Q: The target is a cytosolic protein from Bacillaceae, and the sequence may be one domain of it: MAVVEWESCLQYCDRRKLAVVKEKGREIRFVNEGEKRVALYRVDGCLIQEGVKCDFLFLVIEGEQAFFIELKGSDLVEAVRQIMRTVEQLGKKLSGYRFEGRIIMTRVRTPNVKSTDRIKLEKMLRRTGGSLAVKVNWDEVEV
The binder is a nanobody, each chain numbered straight along the sequence shown, and its starting sequence is: QVQLQESGGGLVQAGGSLRLSCAASGNISNIPYMGWYRQAPGKEREFVAAIIPFDRKDYADSVKGRFTISRDNAKNTVYLQMNSLKPEDTAVYYCASSAGGYWGQGTQVTVSS

Structure prediction before any mutation:
């Protein structure tokens, strides 16, 4: 059976100065004044077809940064799990990258104590030099 | 640190083909970015083609449909197949990777009419 070329998970790879990832009133903007080569991948239904996963992966290729992006309504616990599972599945393909987690929420209903999964994810990201950020409605990152 | 060595350049007539090789000193199967750049005399170095994370390929508009990048992980080698060559493809071609950040010495490609 011949291998069928299927739809690319890569949305773009270029030197754009501003990259915007948005869905239903939630967005994250990447300000790329240095014109580094950047790429956007759709993860959900593409790089990872089944199971728990985040929405998008944004790479700063010439800066070796990887942003795992979840655009979520109000379920922070699930958003954390989605990023954590995505890092676990894709992380070895991104050797040498600093992993950043970005959760953009419509609403944040944060418990008083961080969940076990959030603590684990933060540690996973910190080992690469990265961190987790949770924002309401929008975020802007200079890369 | 991965060291890179380019080879396969030469003199070729317009319309011809060449295949460039980039041999790496170590295992490339886990390297997320391997690419080709070129520099003509008096011009800035420009992007030609790359294998980017998740085995996707990216090409400069000027070479799409004519050049093909590929990787052989068993041989730790990245290839650039260049077909339908034009005089404006004349340049020194360089291989680069995200692991180690070093350029090779380059391989000269000269396309004559």
């Amino acid at each position: 059976m011949a291998v069928v070329e299927w739809e690319s998970c890569l949305q773009y790879c270029d030197r754009r100065k501003l990259a915007v990832v948005k869905e239903k009133g939630r967005e994250i903007r990447f300000v790329n004044e240095g014109e580094k080569r950047v790429a956007l991948y759709r993860v959900d239904g593409c790089l990872i077809q089944e199971g728990v996963k985040c929405d998008f992966l944004f790479l700063v290729i010439e800066g070796e940064q990887a942003f795992f992006i979840e655009l979520k309504g109000s379920d922070l616990v699930e958003a954390v799990r989605q990023i954590m599972r995505t890092v676990e599945q894709l992380g070895k393909k991104l050797s040498g990258y600093r992993f950043e987690g970005r959760i953009i929420m419509t609403r944040v209903r944060t418990p008083n104590v961080k969940s076990t999964d959030r603590i684990k994810l933060e540690k996973m990201l910190r080992r690469t030099g990265g961190s987790l950020a949770v924002k309401v409605n929008w975020d802007e990152v200079e890369v | 640190q991965v060291q890179l060595q380019e080879s396969g350049g030469g003199l070729v007539q317009a319309g011809g083909s060449l295949r460039l090789s980039c041999a790496a000193s170590g295992n490339i199967s886990n390297i997320p970015y391997m690419g080709w750049y070129r520099q003509a005399p008096g011009k800035e170095r420009e992007f030609v083609a790359a294998i980017i994370p998740f085995d996707r390929k990216d090409y400069a508009d000027s070479v799409k449909g004519r050049f093909t990048i590929s990787r052989d992980n068993a041989k730790n080698t990245v290839y650039l197949q260049m077909n339908s060559l034009k005089p404006e493809d004349t340049a020194v071609y360089y291989c680069a990777s995200s692991a180690g950040g070093y350029w090779g010495q380059g391989t000269q490609v000269t396309v004559s009419s």
The structures and the changes in binding are all computed; none has been measured. The first mutant carries two changes in CDR2, F54W and D58Q. What do the old residues do in the parent sequence, meaning the best design so far, and how does the mutant fare?

A: The binder's F54 sits among the target's Y41, L47, L57, L90, K93 and L94, a mostly greasy pocket. The binder's D58 rests against the target's C13 and forms a salt bridge with its R37. With both replaced, the mutant is predicted to bind worse, so the parent sequence stays as it was. The model settles on no reliable placement for W54 or Q58, so their new contacts can't be read. One plausible reading is that tryptophan is too bulky for the pocket and that glutamine, being uncharged, can't replace the salt bridge. The two changes came together, so the loss can't be divided between them.

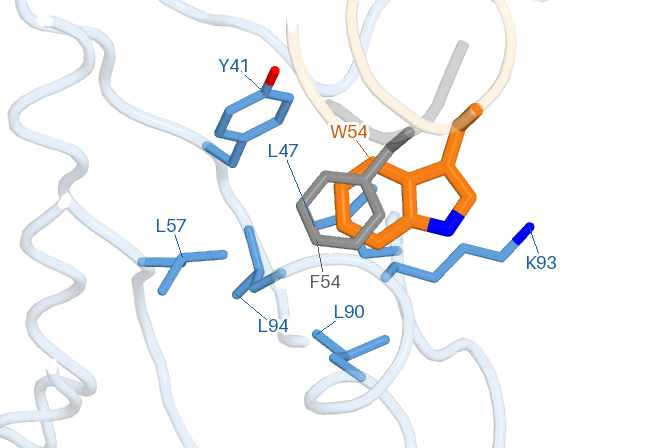
F54W laid onto the earlier design's pose, with the old side chain in gray, the new one in orange and target residues Y41, L47, L57, L90, K93 and L94 in blue. Only one of the repeated predictions is pictured each time, with dashes for its possible hydrogen bonds; some don't hold up in repeat predictions, and the text doesn't count them.

Q: The next mutant has a single change, R56H, also in CDR2. What does R56 do beforehand?

A: Not much: the binder's R56 only grazes the target's S8, C9, L10 and Y41. The R56H mutant comes out ahead in the prediction and becomes the new parent sequence. H56 now forms a hydrogen bond with the target's S8 and lies against L10 and Y41. Histidine's ring is both polar and aromatic, which probably lets it serve both kinds of neighbor, where the arginine made only loose contact.

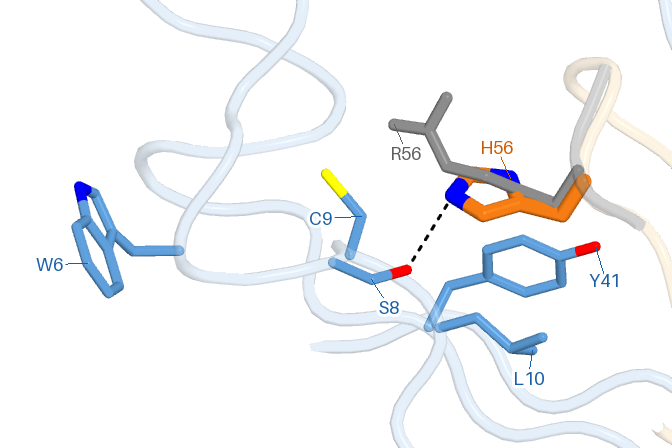
R56H, with target residues W6, S8, C9, L10 and Y41.

Q: With H56 in place, consider I52S. What does I52 touch, and what happens when it becomes serine?

A: The binder's I52, in CDR2, nestles against the target's L10, C13 and I61. The model ranks the serine mutant far worse, and the change is dropped. S52 has no dependable position in the new model. Serine is small and polar, so it probably can't fill the space that isoleucine occupied beside those greasy side chains.

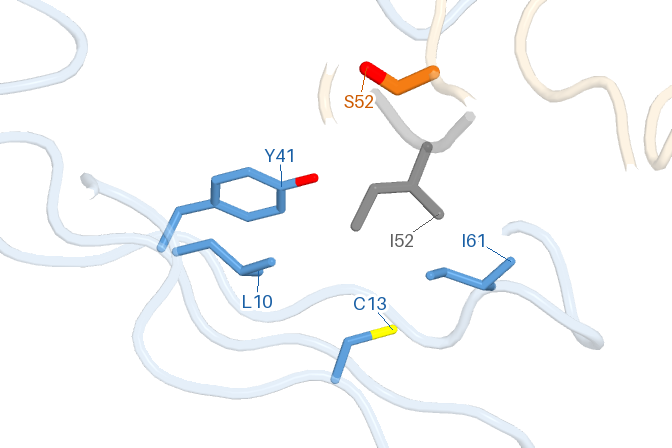
I52S laid onto the earlier design's pose, with target residues L10, C13, Y41 and I61.

Q: Return to position 54, this time with F54V alone. Valine is greasy like phenylalanine, but smaller and without a ring. Which matters more here?

A: F54 still has the same neighbors on the target: Y41, L47, L57, L90, K93 and L94. By the model, the valine mutant is much less likely to bind, and the parent sequence keeps its phenylalanine. V54 can't be placed with confidence. Being greasy is apparently not enough; valine is probably too small to fill a pocket occupied by a full aromatic ring.

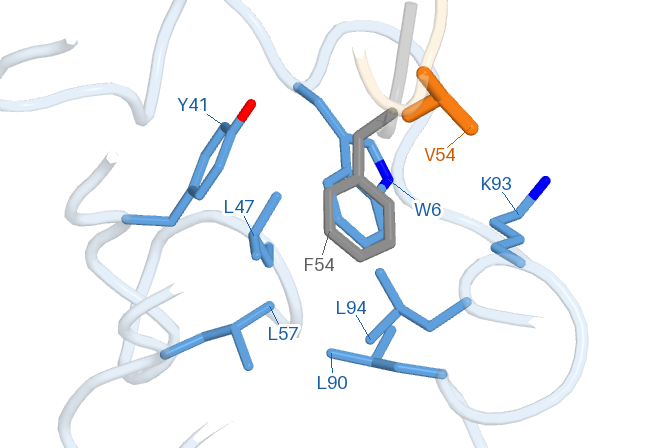
F54V, with target residues W6, Y41, L47, L57, L90, K93 and L94.

Q: Now CDR1: the change is Y33R. What is Y33 doing, and can arginine take over?

A: The binder's Y33 lies against the target's I61. The arginine mutant is predicted to bind more weakly, a plain loss though not a collapse, and Y33 is kept. The contacts alone don't explain it. R33 still reaches I61, and the binder's H56 even picks up side-chain hydrogen bonds to the backbone of the target's W6 and E7, along with packing on W6. A tentative reason is that a charged, non-aromatic side chain suits a greasy neighbor less well than tyrosine's ring.

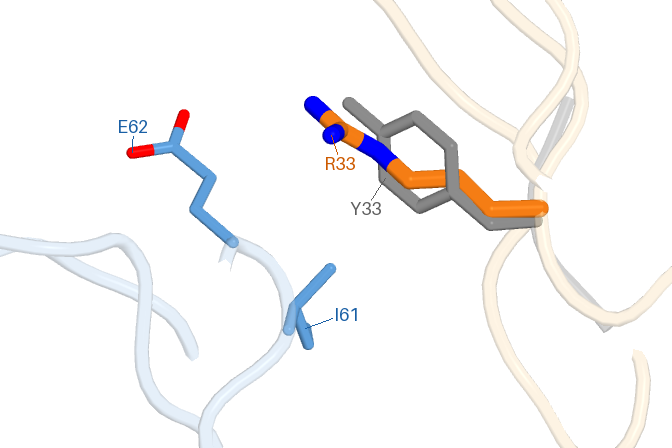
Y33R, with target residues I61 and E62.

Q: The next mutant pairs D58A in CDR2 with S98R in CDR3. One change removes a charge and the other adds one. What were the old residues doing?

A: The binder's D58 touches the target's C13 and forms the salt bridge with R37, while S98 merely brushes the target's E64. The double mutant ranks better in the prediction, and both changes are carried forward. A58 still touches C13, though the salt bridge with R37 is gone. R98 forms a new one with E64, and the neighboring A99 now packs on the target's I61 and E62. The positive arginine facing a negative glutamate is a likely source of the gain, but this mutant alone can't show how much each change contributes.

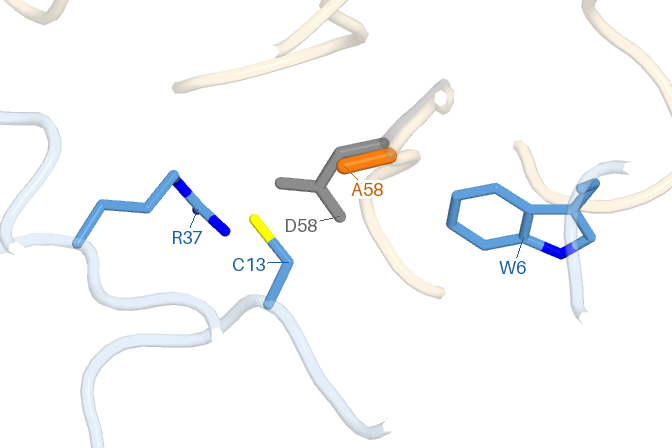
D58A, with target residues W6, C13 and R37.

Q: Taking A58 and R98 as part of the parent sequence, the next mutant combines K57R in CDR2 with R98T in CDR3. What is at stake at each position?

A: K57 makes only a light touch on the target's L10, whereas R98 holds the salt bridge with the target's E64. The pair is predicted to bind far worse, and neither change is kept. R57 touches L10 as lightly as lysine did. T98 still rests against E64 but has no charge to offer it, and A99 loses its contact with I61. Losing the charge pairing is the likelier cause, though K57R would have to be tried alone to check.

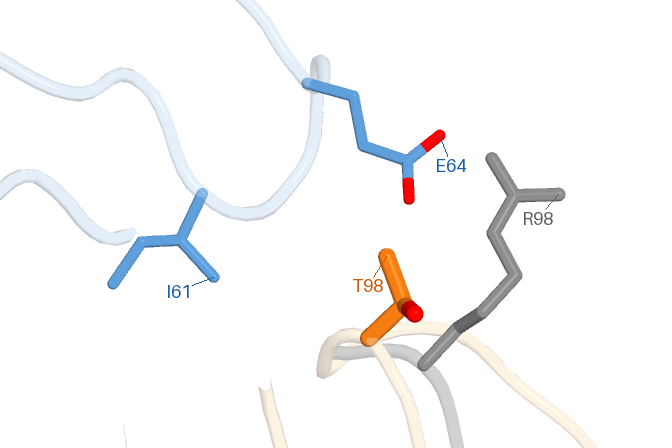
R98T, with target residues I61 and E64.

Q: Then take K57R alone, in the same parent sequence. Does swapping one positive residue for another matter?

A: K57 has that same slight contact with the target's L10. The mutant comes out level with the parent sequence in the prediction, so the lysine stays. R57 brushes E7 as well as L10 on the target, but only lightly. Charge is conserved and the position sits at the margin of the contact, which probably explains the lack of effect. It also means that the large loss in the previous mutant points to R98T, or at least to a combination that depends on it.

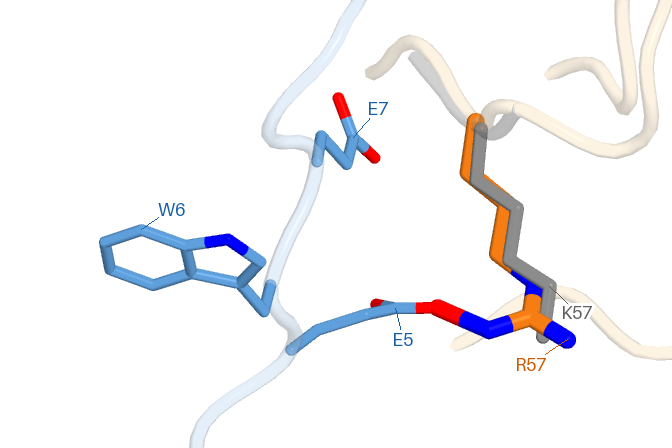
K57R, with target residues E5, W6 and E7.

Q: Position 56 comes up again, now as H56N. What does the histidine hold at this point, and what could asparagine do instead?

A: In the current parent sequence, the binder's H56 packs on the target's L10 and Y41. The asparagine mutant is more likely to bind, by the model, and becomes the new parent sequence. The side chain of N56 forms a hydrogen bond to the backbone of the target's W6 and packs on E7 and L10. Elsewhere, F54 now also reaches W6 and R98 packs on E64, while A58 gives up its contact with C13. Asparagine is compact and polar, so it probably suits this spot, where backbone is available for hydrogen bonding.

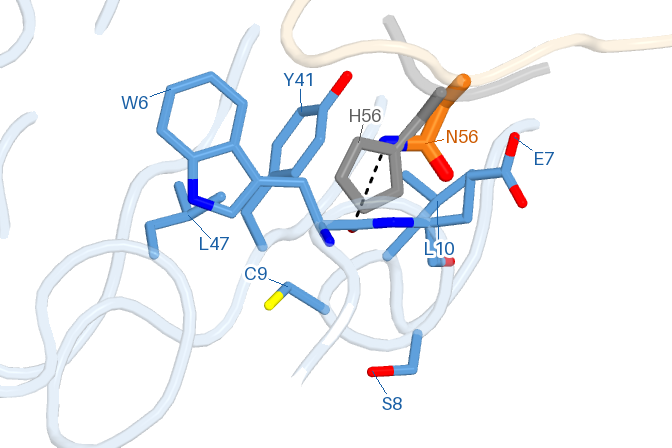
H56N, with target residues W6, E7, S8, C9, L10, Y41 and L47.

Q: From the N56 parent sequence, try Y33I. Y33 touches the target's I61, so would a greasy residue match it better?

A: The tyrosine does pack on I61, and that is its one clear contact. Even so, the isoleucine mutant is predicted to bind much more weakly, and Y33 stays. I33 has no trustworthy placement. Matching grease with grease falls short here, perhaps because isoleucine lacks the size and the aromatic ring of tyrosine.

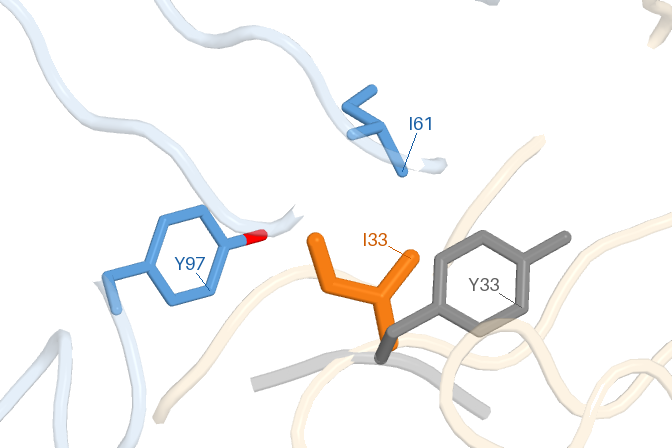
Y33I, with target residues I61 and Y97.

Q: What about F54Y? It keeps the ring and adds only a hydroxyl group.

A: The binder's F54 now touches the target's W6 as well as Y41, L47, L57, L90, K93 and L94. Small as the change looks, the model ranks this mutant far worse, and phenylalanine remains. Y54 has no clear pose to inspect. The likeliest reason is that the added hydroxyl puts a polar group, and a little extra bulk, into a mostly greasy pocket.

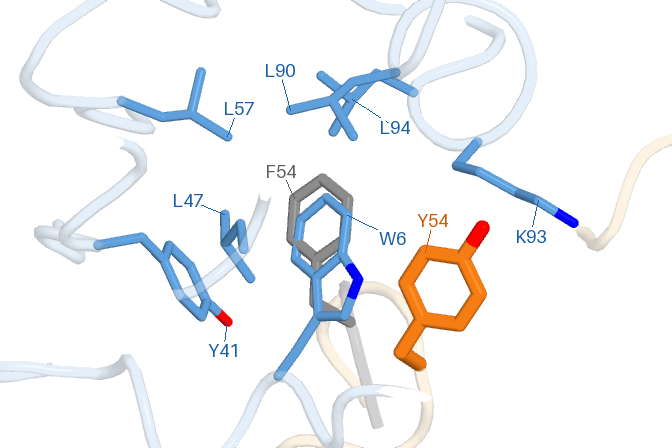
F54Y, with target residues W6, Y41, L47, L57, L90, K93 and L94.

Q: Next is I52P. Proline is also nonpolar, so what separates it from the isoleucine?

A: I52 packs on the target's L10, C13 and I61, as before. The proline mutant falls far behind in the prediction, and the parent sequence is unchanged. P52 can't be located reliably. Proline is smaller than isoleucine and stiffens the backbone, so it may both fill the space poorly and disturb the shape of CDR2.

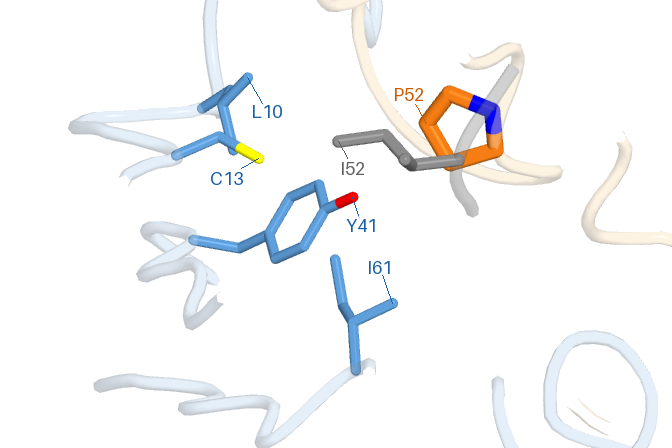
I52P laid onto the earlier design's pose, with target residues L10, C13, Y41 and I61.

Q: Position 33 again, with Y33H. Histidine has an aromatic ring too. Is any ring enough?

A: The old contact is still Y33 against the target's I61. The histidine mutant is much less likely to bind, by the model, so the tyrosine is retained. No firm position emerges for H33. Its ring is smaller and more polar than tyrosine's, which probably makes it a poorer partner for isoleucine.

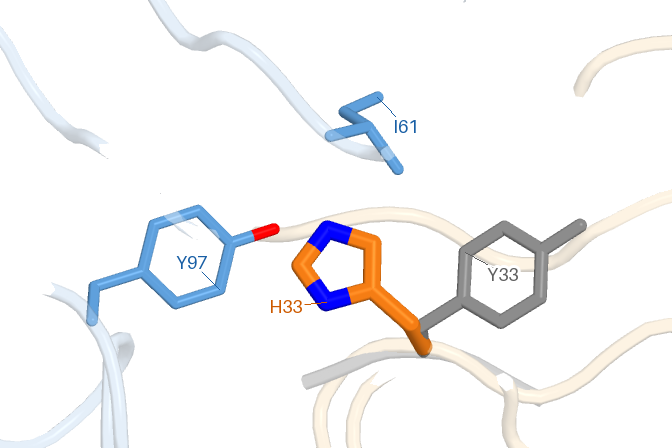
Y33H laid onto the earlier design's pose, with target residues I61 and Y97.

Q: The next mutant changes two neighbors in CDR2, F54N and D55E. What does each contribute beforehand?

A: F54 fills its pocket between W6, Y41, L47, L57, L90, K93 and L94 of the target. D55 has only faint contact with the target's W6 and E7. Together the changes are predicted to bind far worse, and both are discarded. Neither new side chain is placed with confidence. Asparagine is small and polar, a poor substitute for phenylalanine in a greasy pocket, but the share owed to D55E remains unknown.

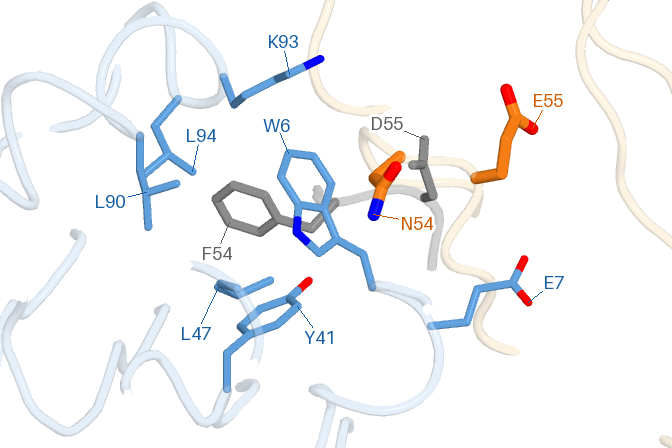
F54N and D55E laid onto the earlier design's pose, with target residues W6, E7, Y41, L47, L90, K93 and L94.

Q: Now a pair spread over two loops: I31P in CDR1 and A99G in CDR3. Does either old residue touch the target?

A: I31 has no lasting contact with it, while A99 packs on the target's I61 and E62. This mutant ranks far worse by the model, and the parent sequence stands. P31 still makes no steady contact. G99 only skims R15, I61 and E62, though Y33 gains packing on the target's R37. Proline stiffens a backbone and glycine loosens it, so altered loop shapes are a possible cause, but the contacts don't settle it and the two changes can't be separated.

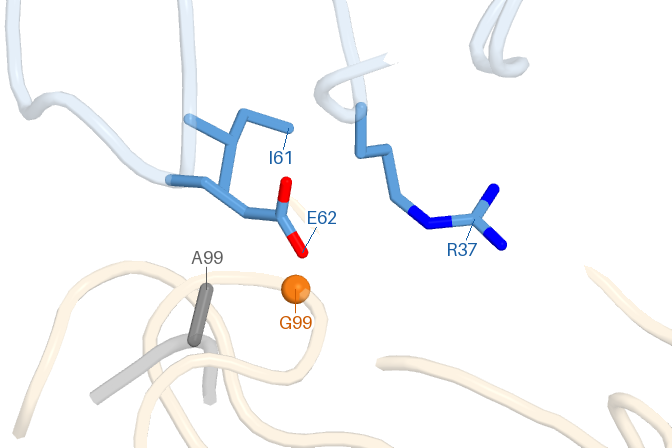
A99G, with target residues R37, I61 and E62.

Q: The next mutant joins N30M in CDR1 with F54I in CDR2. What do those two residues do?

A: N30 barely meets the target's S95. F54 has its usual broad contact with W6, Y41, L47, L57, L90, K93 and L94. The double mutant comes out far behind in the prediction, and neither change is kept. Both new side chains lack a dependable pose. Isoleucine is greasy but has no aromatic ring, so it probably fills the pocket less well, although N30M could also play a part.

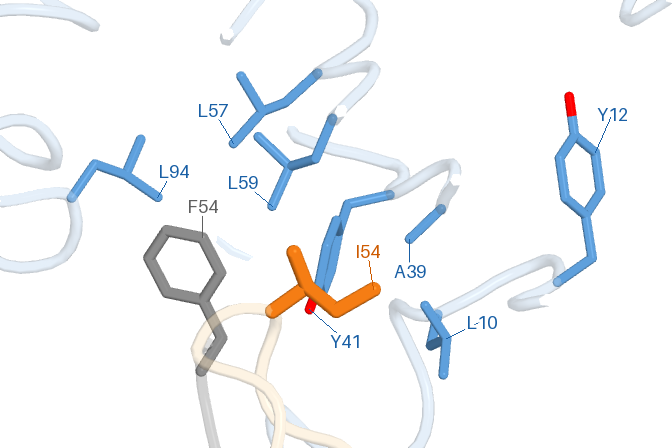
F54I laid onto the earlier design's pose, with target residues L10, Y12, A39, Y41, L57, L59 and L94.

Q: And F54N with N56R, which puts the starting arginine back at position 56?

A: F54 occupies the same pocket, and the side chain of N56 holds its hydrogen bond to the backbone of the target's W6 while packing on E7 and L10. Changing both is predicted to bind far more weakly, so the parent sequence keeps F54 and N56. The model gives no confident position for either replacement. Polar N54 is a likely misfit in the greasy pocket, and the N56 contacts are at risk too, but the pair doesn't show which loss weighs more.

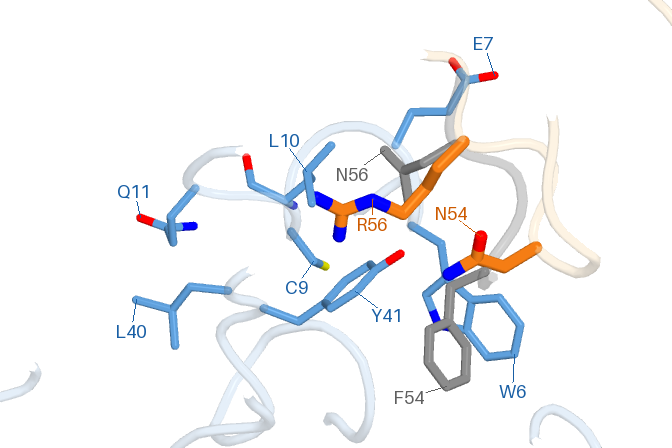
F54N and N56R laid onto the earlier design's pose, with target residues W6, E7, C9, L10, Q11, L40 and Y41.

Q: Which design stands as the best overall?

A: It is the parent sequence that took on H56N. Compared with the start it carries R56N, D58A and S98R, and it is predicted to bind far better, with a confident modelled interface. Its full sequence is: QVQLQESGGGLVQAGGSLRLSCAASGNISNIPYMGWYRQAPGKEREFVAAIIPFDNKAYADSVKGRFTISRDNAKNTVYLQMNSLKPEDTAVYYCASRAGGYWGQGTQVTVSS

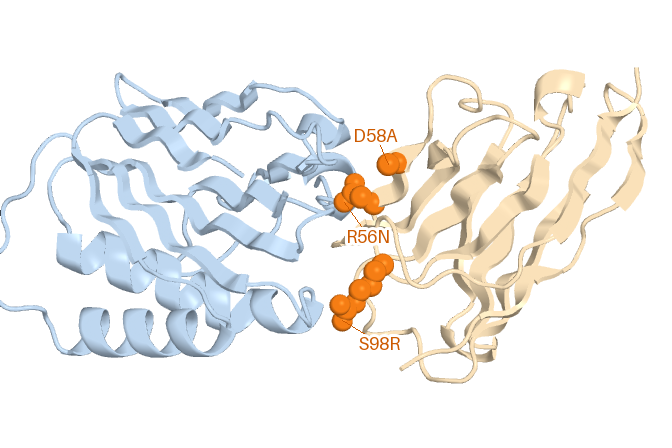
The whole final complex, with the target in pale blue, the binder in pale orange and the side chains that differ from the start as orange spheres.

Q: So what does this target want from a binder?

A: Above all, the predictions favor phenylalanine at position 54, set in the pocket formed by the target's W6, Y41, L47, L57, L90, K93 and L94. Valine and tyrosine each fail there on their own, and tryptophan, isoleucine and asparagine fail in company with other changes. The advice is to keep the ring and to avoid smaller or more polar replacements.

Position 52 favors isoleucine against L10, C13 and I61; serine and proline both rank far worse. Position 33 favors tyrosine beside I61. Arginine costs less there than isoleucine or histidine, but none of them matches it.

At position 56, a compact polar side chain does best: asparagine ranks ahead of histidine, which ranks ahead of arginine. At position 98, a positive charge facing the target's E64 is favored, and threonine appears costly. Alanine at 58 arrived together with R98, so its own value is uncertain. Position 57 accepts lysine or arginine equally.

A99 is best left alone, with the caution that glycine was tried only alongside I31P. P32, F47 and P53 also touch the target in the model, but with no changes tried there, their importance remains an open question.